The target is a plant O-methyltransferase dimerisation domain-containing protein from Rubus argutus.

Target sequence: MEHTQRELTLEEKEEEEHAKVEGWKYVLGFSKIAVVKCAIELGIADAIENHGSPMTLLELSSTLKCDLSSLYRIMRFLVHHQIFNEIQPKIQLGSKSYAQTALSRLLLKSGKTSMAALILMESSPVMLASWHGLSSLVQGNGTSTPPV

Starting minibinder: MKRRFGGDGDDPELERELEYYSQQLHQKAAKFMAKVRKNPDKAAELFKSEEFRDVAELSIKVLRLFIKYYPDHPLVEDAYLRILVLENFIRQM

Predicted structure:
């Protein structure tokens, strides 16, 4: 008799809907590292640095020899996460351009402050897979458990 | 302006140590990853090498220094977990 099903309140329904939306955070949780890895591999920060001023999507696509529409998707993501800055055109039909930030300069492939190599290492298949055994480790099923 | 997550900001020896080992880590990671990029078919083998063990041990050291210097940083729990995972990786090499 204790299993009376009760109706959800409006507040509980709103919490449930918020939780469903938040759950997509885990479904898509690898996007940021994958896109940052892509940006380093394409050399986006290096292209802008060498150019010496903000670059349009067309200039980037031409310089990096990559597909314009795919690059657009990447740049939208990078701007959304504040890794690169988007500069609005001053004329009615001008093109948006993309600029370095303090964060995107860490993605330069060389230089004293570069984090590019460490990011590429941590985003490699082997290093990403190192998280795969986490549940076994927590259960104490690791192969390196010392004999007693 | 300098903002520090939970560090008191008054340990210049720890700050210098963290910066030194972070730079060593970045340099060693760059050298290691250059080998991996040249030989993608050997990546799994390279990640079992003594060179990679040195990189992983240095990563753990840098993460411990990071936690000590920035104990209230939002990434502290991520750093603890990464240390745990790296230590297990090294044991299984």
């Amino acid at each position: 008799m204790e299993h009376t099903q009760r109706e959800l309140t409006l507040e509980e329904k709103e919490e449930e809907e918020h939780a469903k939306v938040e759950g997509w955070k885990y479904v898509l949780g690898f996007s940021k590292i994958a896109v940052v890895k892509c940006a380093i591999e394409l050399g986006i920060a290096d292209a802008i640095e060498n150019h010496g001023s903000p670059m349009t999507l067309l200039e980037l696509s031409s310089t990096l020899k990559c597909d314009l529409s795919s690059l657009y998707r990447i740049m939208r993501f990078l701007v959304h996460h504040q890794i690169f800055n988007e500069i609005q055109p001053k004329i009615q039909l001008g093109s948006k351009s993309y600029a370095q930030t303090a964060l995107s300069r860490l993605l330069l492939k060389s230089g004293k402050t570069s984090m590019a190599a460490l990011i590429l290492m941590e985003s490699s298949p082997v290093m990403l897979a190192s998280w795969h055994g986490l549940s076994s480790l927590v259960q104490g099923n690791g192969t390196s458990t010392p004999p007693v | 302006m300098k903002r520090r997550f939970g560090g008191d900001g008054d340990d210049p020896e720890l700050e210098r140590e963290l910066e030194y080992y972070s730079q060593q880590l970045h340099q060693k990671a760059a050298k290691f990853m250059a080998k991996v990029r040249k030989n993608p078919d050997k990546a799994a083998e390279l990640f079992k090498s003594e060179e990679f063990r040195d990189v992983a041990e240095l990563s753990i050291k840098v993460l411990r220094l990071f936690i000590k210097y920035y104990p209230d940083h939002p990434l502290v729990e991520d750093a603890y977990l990464r240390i745990l995972v790296l230590e297990n990786f090294i044991r299984q090499m």

All structures and binding effects described here come from computation, not from measurement.

## Variant 1

What does Q23N+A29R, in the binder's first helix, do to the starting design?

Result: The pair is predicted to be very harmful, and no reliable bound arrangement emerges. Binder Gln23 only grazed target Lys112, whereas Ala29 sat against target Leu118. A long, charged arginine may not fit that greasy spot, though neither replacement is tested alone. The start remains the incumbent, the best design so far.

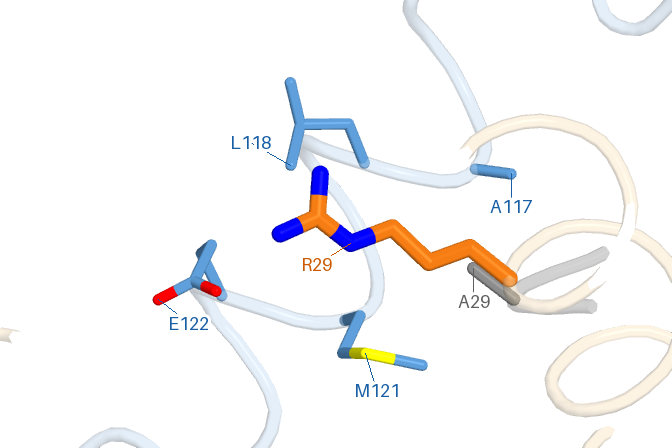
A29R near target Ala117, Leu118, Met121 and Glu122, with the old side chain gray, the new one orange and target residues blue. These views use one predicted model apiece and draw its polar contacts as dashes; the discussion ignores those that don't recur across predictions.

## Variant 2

How does M33Q, further along helix 1, fare?

Result: It is predicted to be harmful, with no dependable placement on the target. Met33 lay against target Leu120 and Met121. Glutamine is similar in length but polar, which suggests that this patch needs a hydrophobic partner.

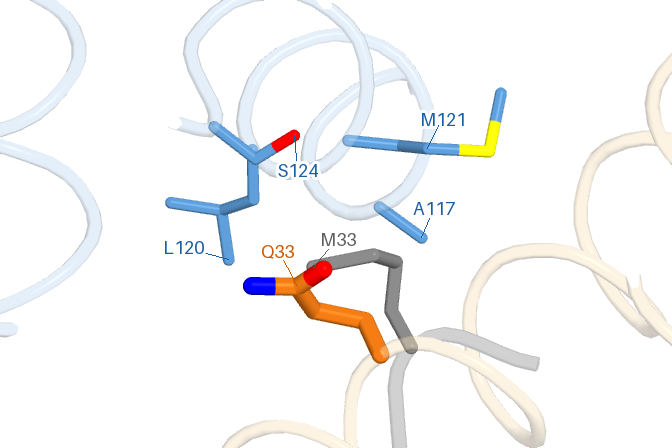
M33Q with target Ala117, Leu120, Met121 and Ser124.

## Variant 3

What happens with M33F+R82M+L84I, spanning helices 1 and 4?

Result: The combination is predicted to be severely harmful, leaving the bound arrangement uncertain. Besides Met33, it replaces Leu84, which touched target Leu137, and Arg82, which formed a salt bridge with target Glu122, hydrogen-bonded to Ser130 and lay against Trp131. Any of these changes could be responsible.

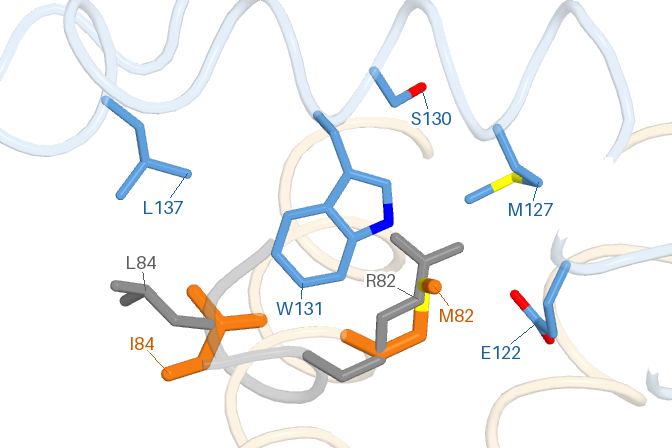
R82M and L84I with target Glu122, Met127, Ser130, Trp131 and Leu137.

## Variant 4

What about R37F+R82M+Q92Y, in the same two helices?

Result: These replacements are predicted to be very harmful, again without a trustworthy complex. They remove a likely repulsion between Arg37 and target Lys109, but also Arg82's polar links and the side chain of Gln92, which hydrogen-bonded to target Thr143. R82M recurs from variant 3, but its own effect is not isolated.

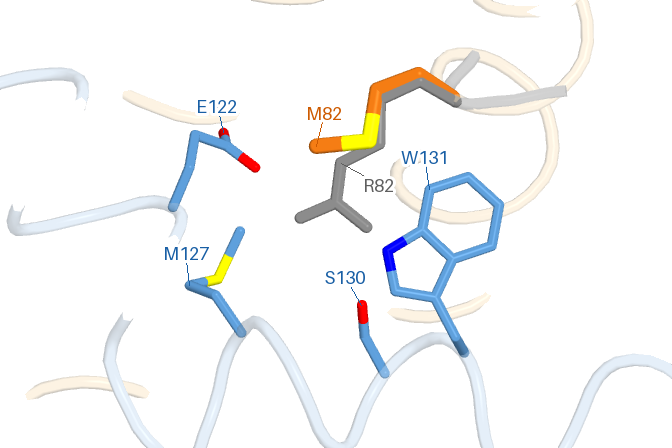
R82M, with the variant laid onto the earlier design's pose, beside target Glu122, Met127, Ser130 and Trp131.

## Variant 5

What does R82D, a charge reversal in helix 4, do?

Result: R82D is predicted to be helpful and gives the new incumbent. Asp82 still touches target Trp131, but loses the salt bridge and hydrogen bond and puts a negative charge near target Glu122. These contacts do not explain the gain. Evidently, a modelled salt bridge is not always worth keeping.

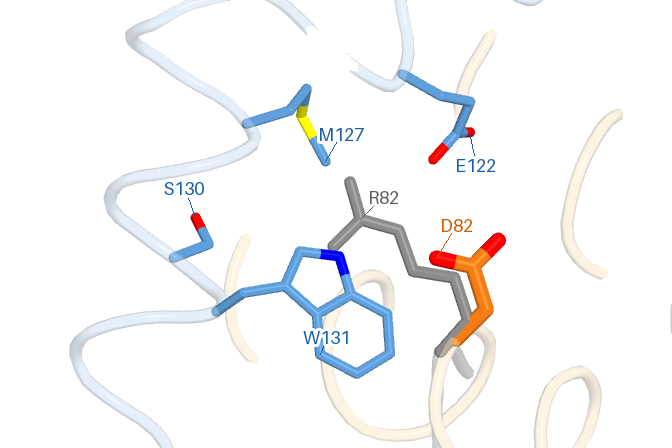
R82D with target Glu122, Met127, Ser130 and Trp131.

## Variant 6

How do the conservative replacements R37K+F47Y, in helices 1 and 2, compare with the incumbent?

Result: Together they are predicted to be helpful, and both carry forward. Position 37 has no consistent target contact before or after. Tyr47 keeps phenylalanine's contacts with target Met121 and Val126, loses Met127 and hydrogen-bonds to Ser124, while binder Phe32 now meets Met121. The added hydroxyl plausibly contributes, but the pair shares the credit.

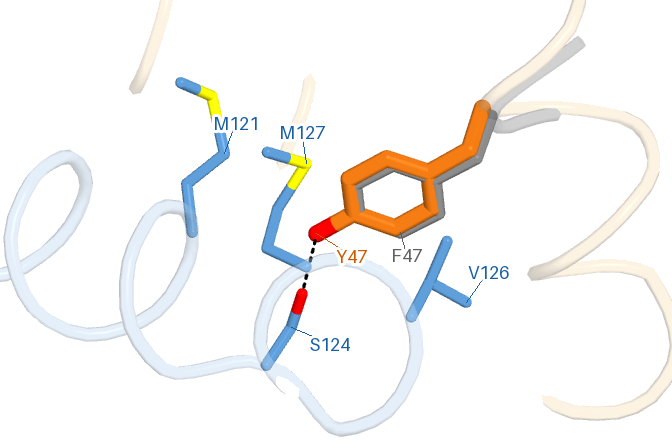
F47Y with target Met121, Ser124, Val126 and Met127.

## Variant 7

What comes of V55M in helix 3?

Result: The longer side chain is predicted to be harmful. Both residues touch target Met121, and binder Tyr47 gains close contact with Ser124, so no lost contact explains this. Compact valine may simply fit the space better.

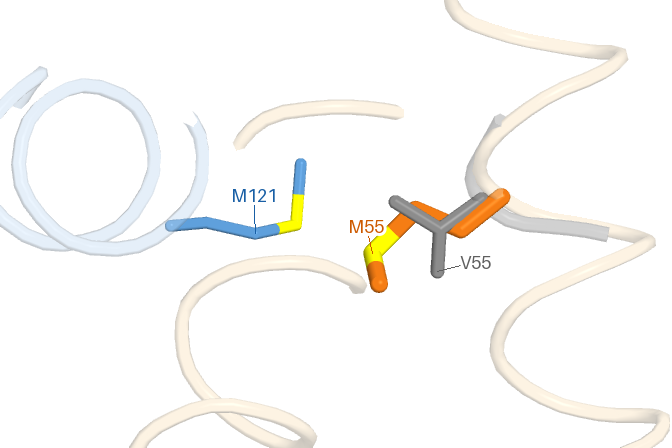
V55M with target Met121.

## Variant 8

How does D82I, a hydrophobic replacement in helix 4, fare?

Result: It is predicted to be harmful. Ile82 keeps the contact with target Trp131 and removes the like-charge pairing with Glu122, so the contacts again offer no explanation. Aspartate stays.

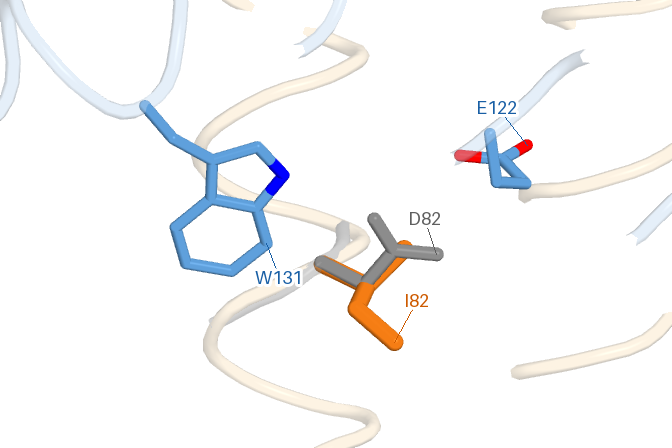
D82I with target Glu122 and Trp131.

## Variant 9

What is the effect of M33Y in helix 1?

Result: A very harmful effect is predicted. In the incumbent, Met33 reaches target Ala117, Leu120 and Met121. Tyr33 retains only Leu120, although Tyr47 gains contact with Ser124. Together with the glutamine and phenylalanine variants, this suggests a site suited to a flexible, nonpolar chain.

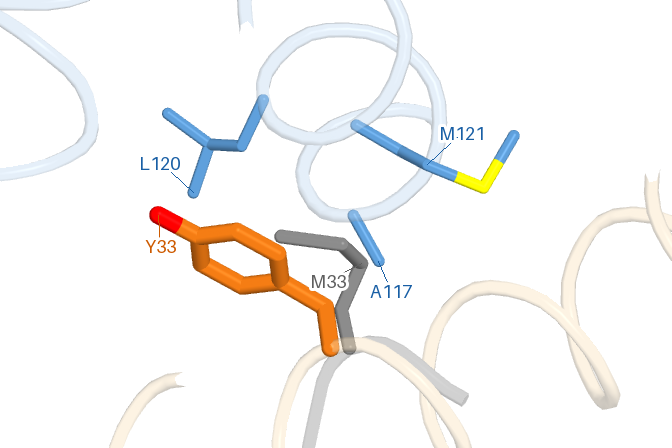
M33Y with target Ala117, Leu120 and Met121.

## Variant 10

What does N88I do in helix 4?

Result: Isoleucine is predicted to be harmful here. Like asparagine, it touches target Leu137, but binder Val85 loses its contact with Ser130. The branched side chain may disturb how the helix sits.

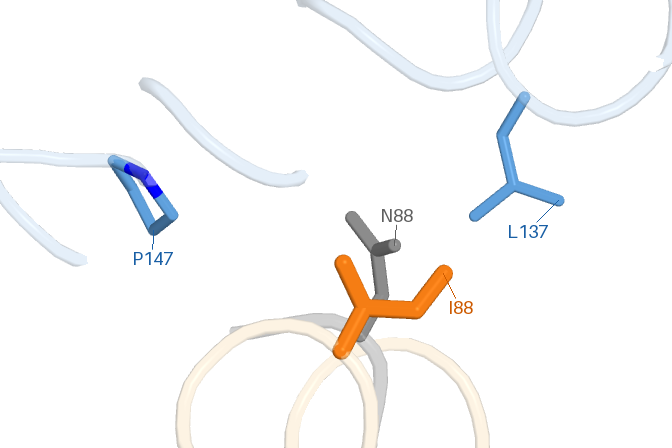
N88I with target Leu137 and Pro147.

## Variant 11

What follows from Q23L+K48S+S59L, spread over helices 1 to 3?

Result: The set is predicted to be harmless, with no real gain, so the incumbent stands. Leu23 and Leu59 turn glancing contacts with target Lys112 and Glu122, respectively, into closer ones, while position 48 has no consistent partner either way. More contact need not mean a better design.

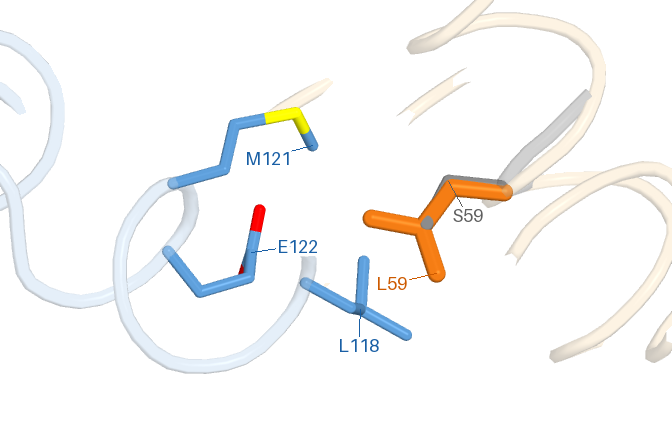
S59L with target Leu118, Met121 and Glu122.

## Variant 12

And how does Q23L+H26N+S59L, in helices 1 and 3, compare?

Result: This trio is predicted to be helpful and joins the incumbent. Leu23 now rests against target Thr113, and Leu59 against Glu122. Asn26 trades histidine's contacts with target Met115 and Leu118 for a hydrogen bond to the Ser114 backbone, a natural partner for an amide. Comparison with variant 11 points toward H26N, although the two also differ at position 48.

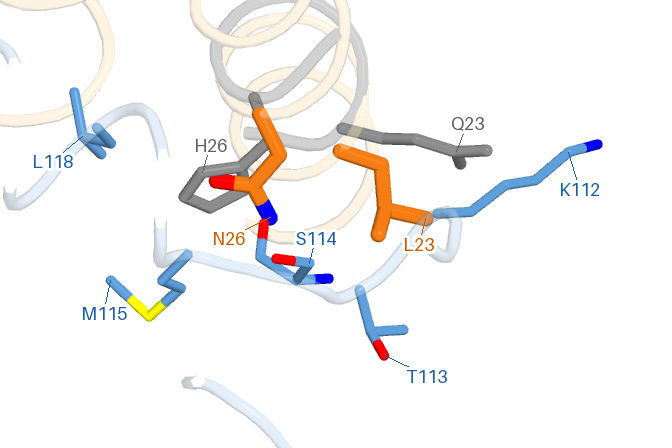
H26N and Q23L with target Lys112, Thr113, Ser114, Met115 and Leu118.

## Variant 13

What happens when L25F puts an aromatic ring in helix 1?

Result: The replacement is predicted to be highly harmful. Leu25 touched target Leu118, and Phe25 also reaches Ala117 and Met121, but the binder shifts. Leu86 gains target Met127, while Leu23 loses Thr113 and Ala29 loses Ala117 and Leu118. The ring probably pries its neighbors off the target.

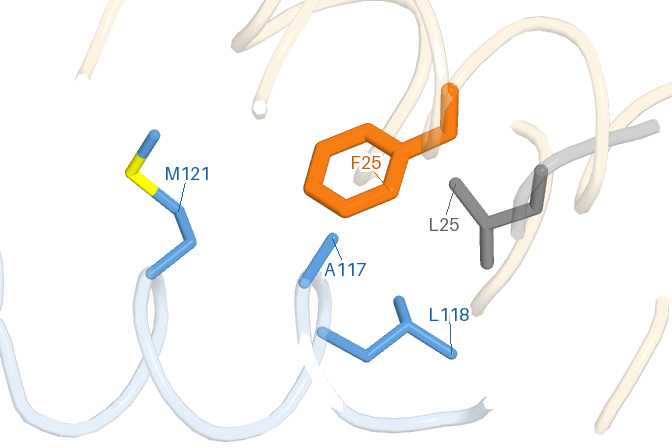
L25F with target Ala117, Leu118 and Met121.

## Variant 14

How does Y47F+R91Y, in helices 2 and 4, fare?

Result: The pair is predicted to be neutral and is not kept. Phe47 preserves the incumbent's contacts with target Met121, Val126 and Met127 but cannot hydrogen-bond to Ser124, and binder Phe32 loses Met121. Tyr91 settles against target Thr143 and Ser144, where arginine only brushed the loop. Gains and losses may cancel.

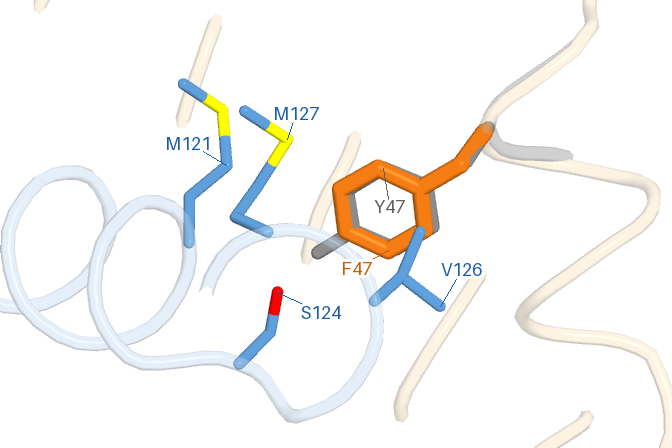
Y47F with target Met121, Ser124, Val126 and Met127.

## Variant 15

What does N26D+N88I+Q92L do in helices 1 and 4?

Result: A harmful effect is predicted. Asp26 loses the hydrogen bond to the target's Ser114 backbone, perhaps because it lacks asparagine's donor group, and Leu23 loses Thr113. Ile88 and Leu92 both gain contact with target Thr143, apparently without compensating. N88I was already unfavorable alone, so N26D cannot take all the blame.

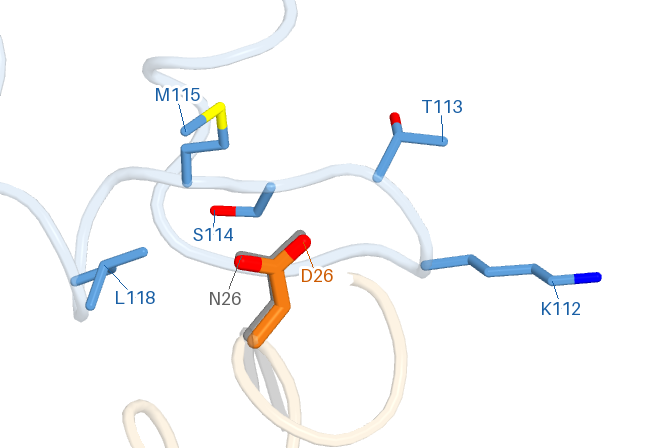
N26D with target Lys112, Thr113, Ser114, Met115 and Leu118.

## Variant 16

What about L23I+L86N, in those same helices?

Result: These two are predicted to be harmful. Ile23 gives up target Thr113 and only grazes Lys112. Position 86 stays marginal to target Glu122 and Met127. The lost contact may matter, but asparagine could also weaken the binder's helix.

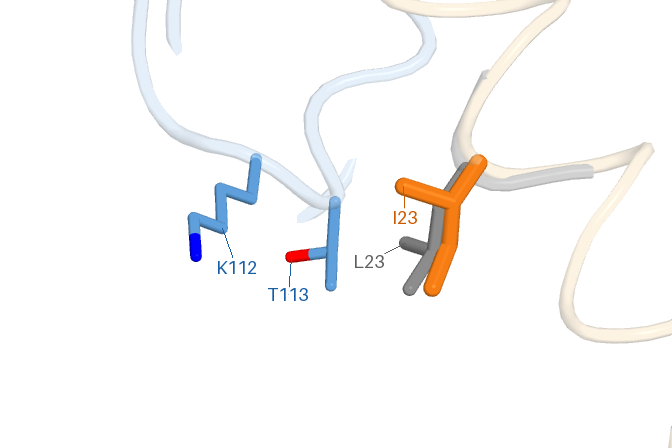
L23I with target Lys112 and Thr113.

## Variant 17

What comes of Y47I+L59Y in helices 2 and 3?

Result: The pair is predicted to be very harmful. Ile47 keeps only target Val126, losing Met121, Met127 and the Ser124 hydrogen bond, while Tyr59 meets Glu122 as leucine did. Binder Leu23, Phe32 and Phe89 also lose contacts. The missing ring at 47 is a plausible cause, though Tyr59 may contribute.

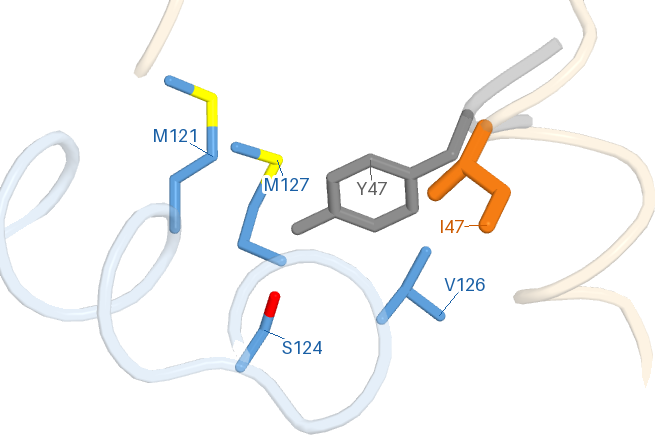
Y47I with target Met121, Ser124, Val126 and Met127.

## Variant 18

How does F89H+R91Q, near the end of helix 4, compare?

Result: The combination is predicted to be helpful and becomes the incumbent. His89 exchanges phenylalanine's contacts with target Val126 and Met127 for a hydrogen bond to Ser130. Gln91, like arginine, only skims the target loop around Thr143. The new polar link may explain the gain, but neither replacement is isolated.

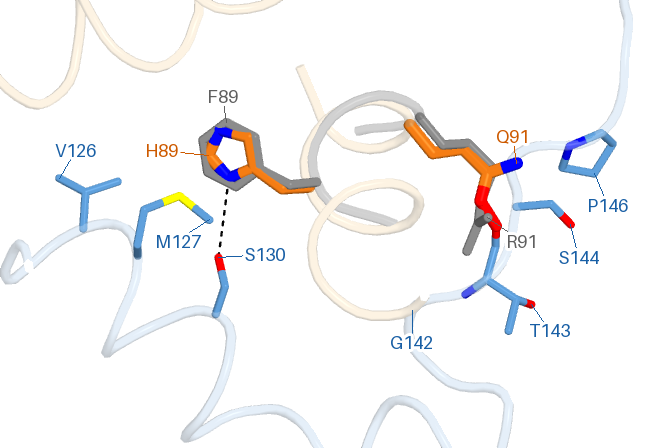
F89H and R91Q with target Val126, Met127, Ser130, Gly142, Thr143, Ser144 and Pro146.

## What the target wants

Variant 18 is the best design overall, carrying Q23L+H26N+R37K+F47Y+S59L+R82D+F89H+R91Q. It is predicted to be far better than the start, with a confidently modelled interface.

Final sequence: MKRRFGGDGDDPELERELEYYSLQLNQKAAKFMAKVKKNPDKAAELYKSEEFRDVAELLIKVLRLFIKYYPDHPLVEDAYLDILVLENHIQQM

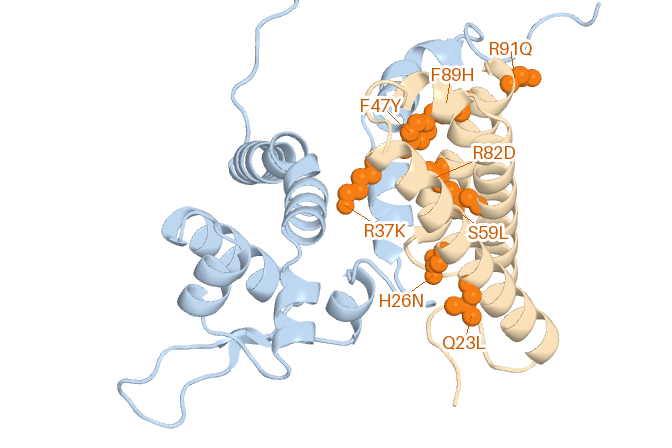
The whole final complex, with the target pale blue, the binder pale orange and side chains that differ from the start as orange spheres.

The predictions favor closely fitted hydrophobic side chains over the target's Ala117, Leu118, Leu120 and Met121. Binder Leu25, Ala29, Phe32, Met33, Phe52 and Val55 supply these, with an aromatic ring at 47 also covering Val126 and Met127. Along helix 4, Leu81, Asp82 and Val85 meet target Trp131, while Leu84 and Asn88 meet Leu137. Aspartate is preferred at 82, for reasons the contacts leave open.

Around this core, the favored design has leucines at 23 and 59 against target Thr113 and Glu122, and neutral hydrogen-bonding groups: Asn26 to the Ser114 backbone, Tyr47 to Ser124, His89 to Ser130 and Gln92 to the Gly142 backbone. The replacements among these arrived in combinations, so their individual worth is less certain.

The predictions argue against extra bulk at 25 and 55, glutamine or tyrosine at 33, and isoleucine at 82 or 88. More tentatively, they disfavor arginine at 29, aspartate at 26 and losing the ring at 47.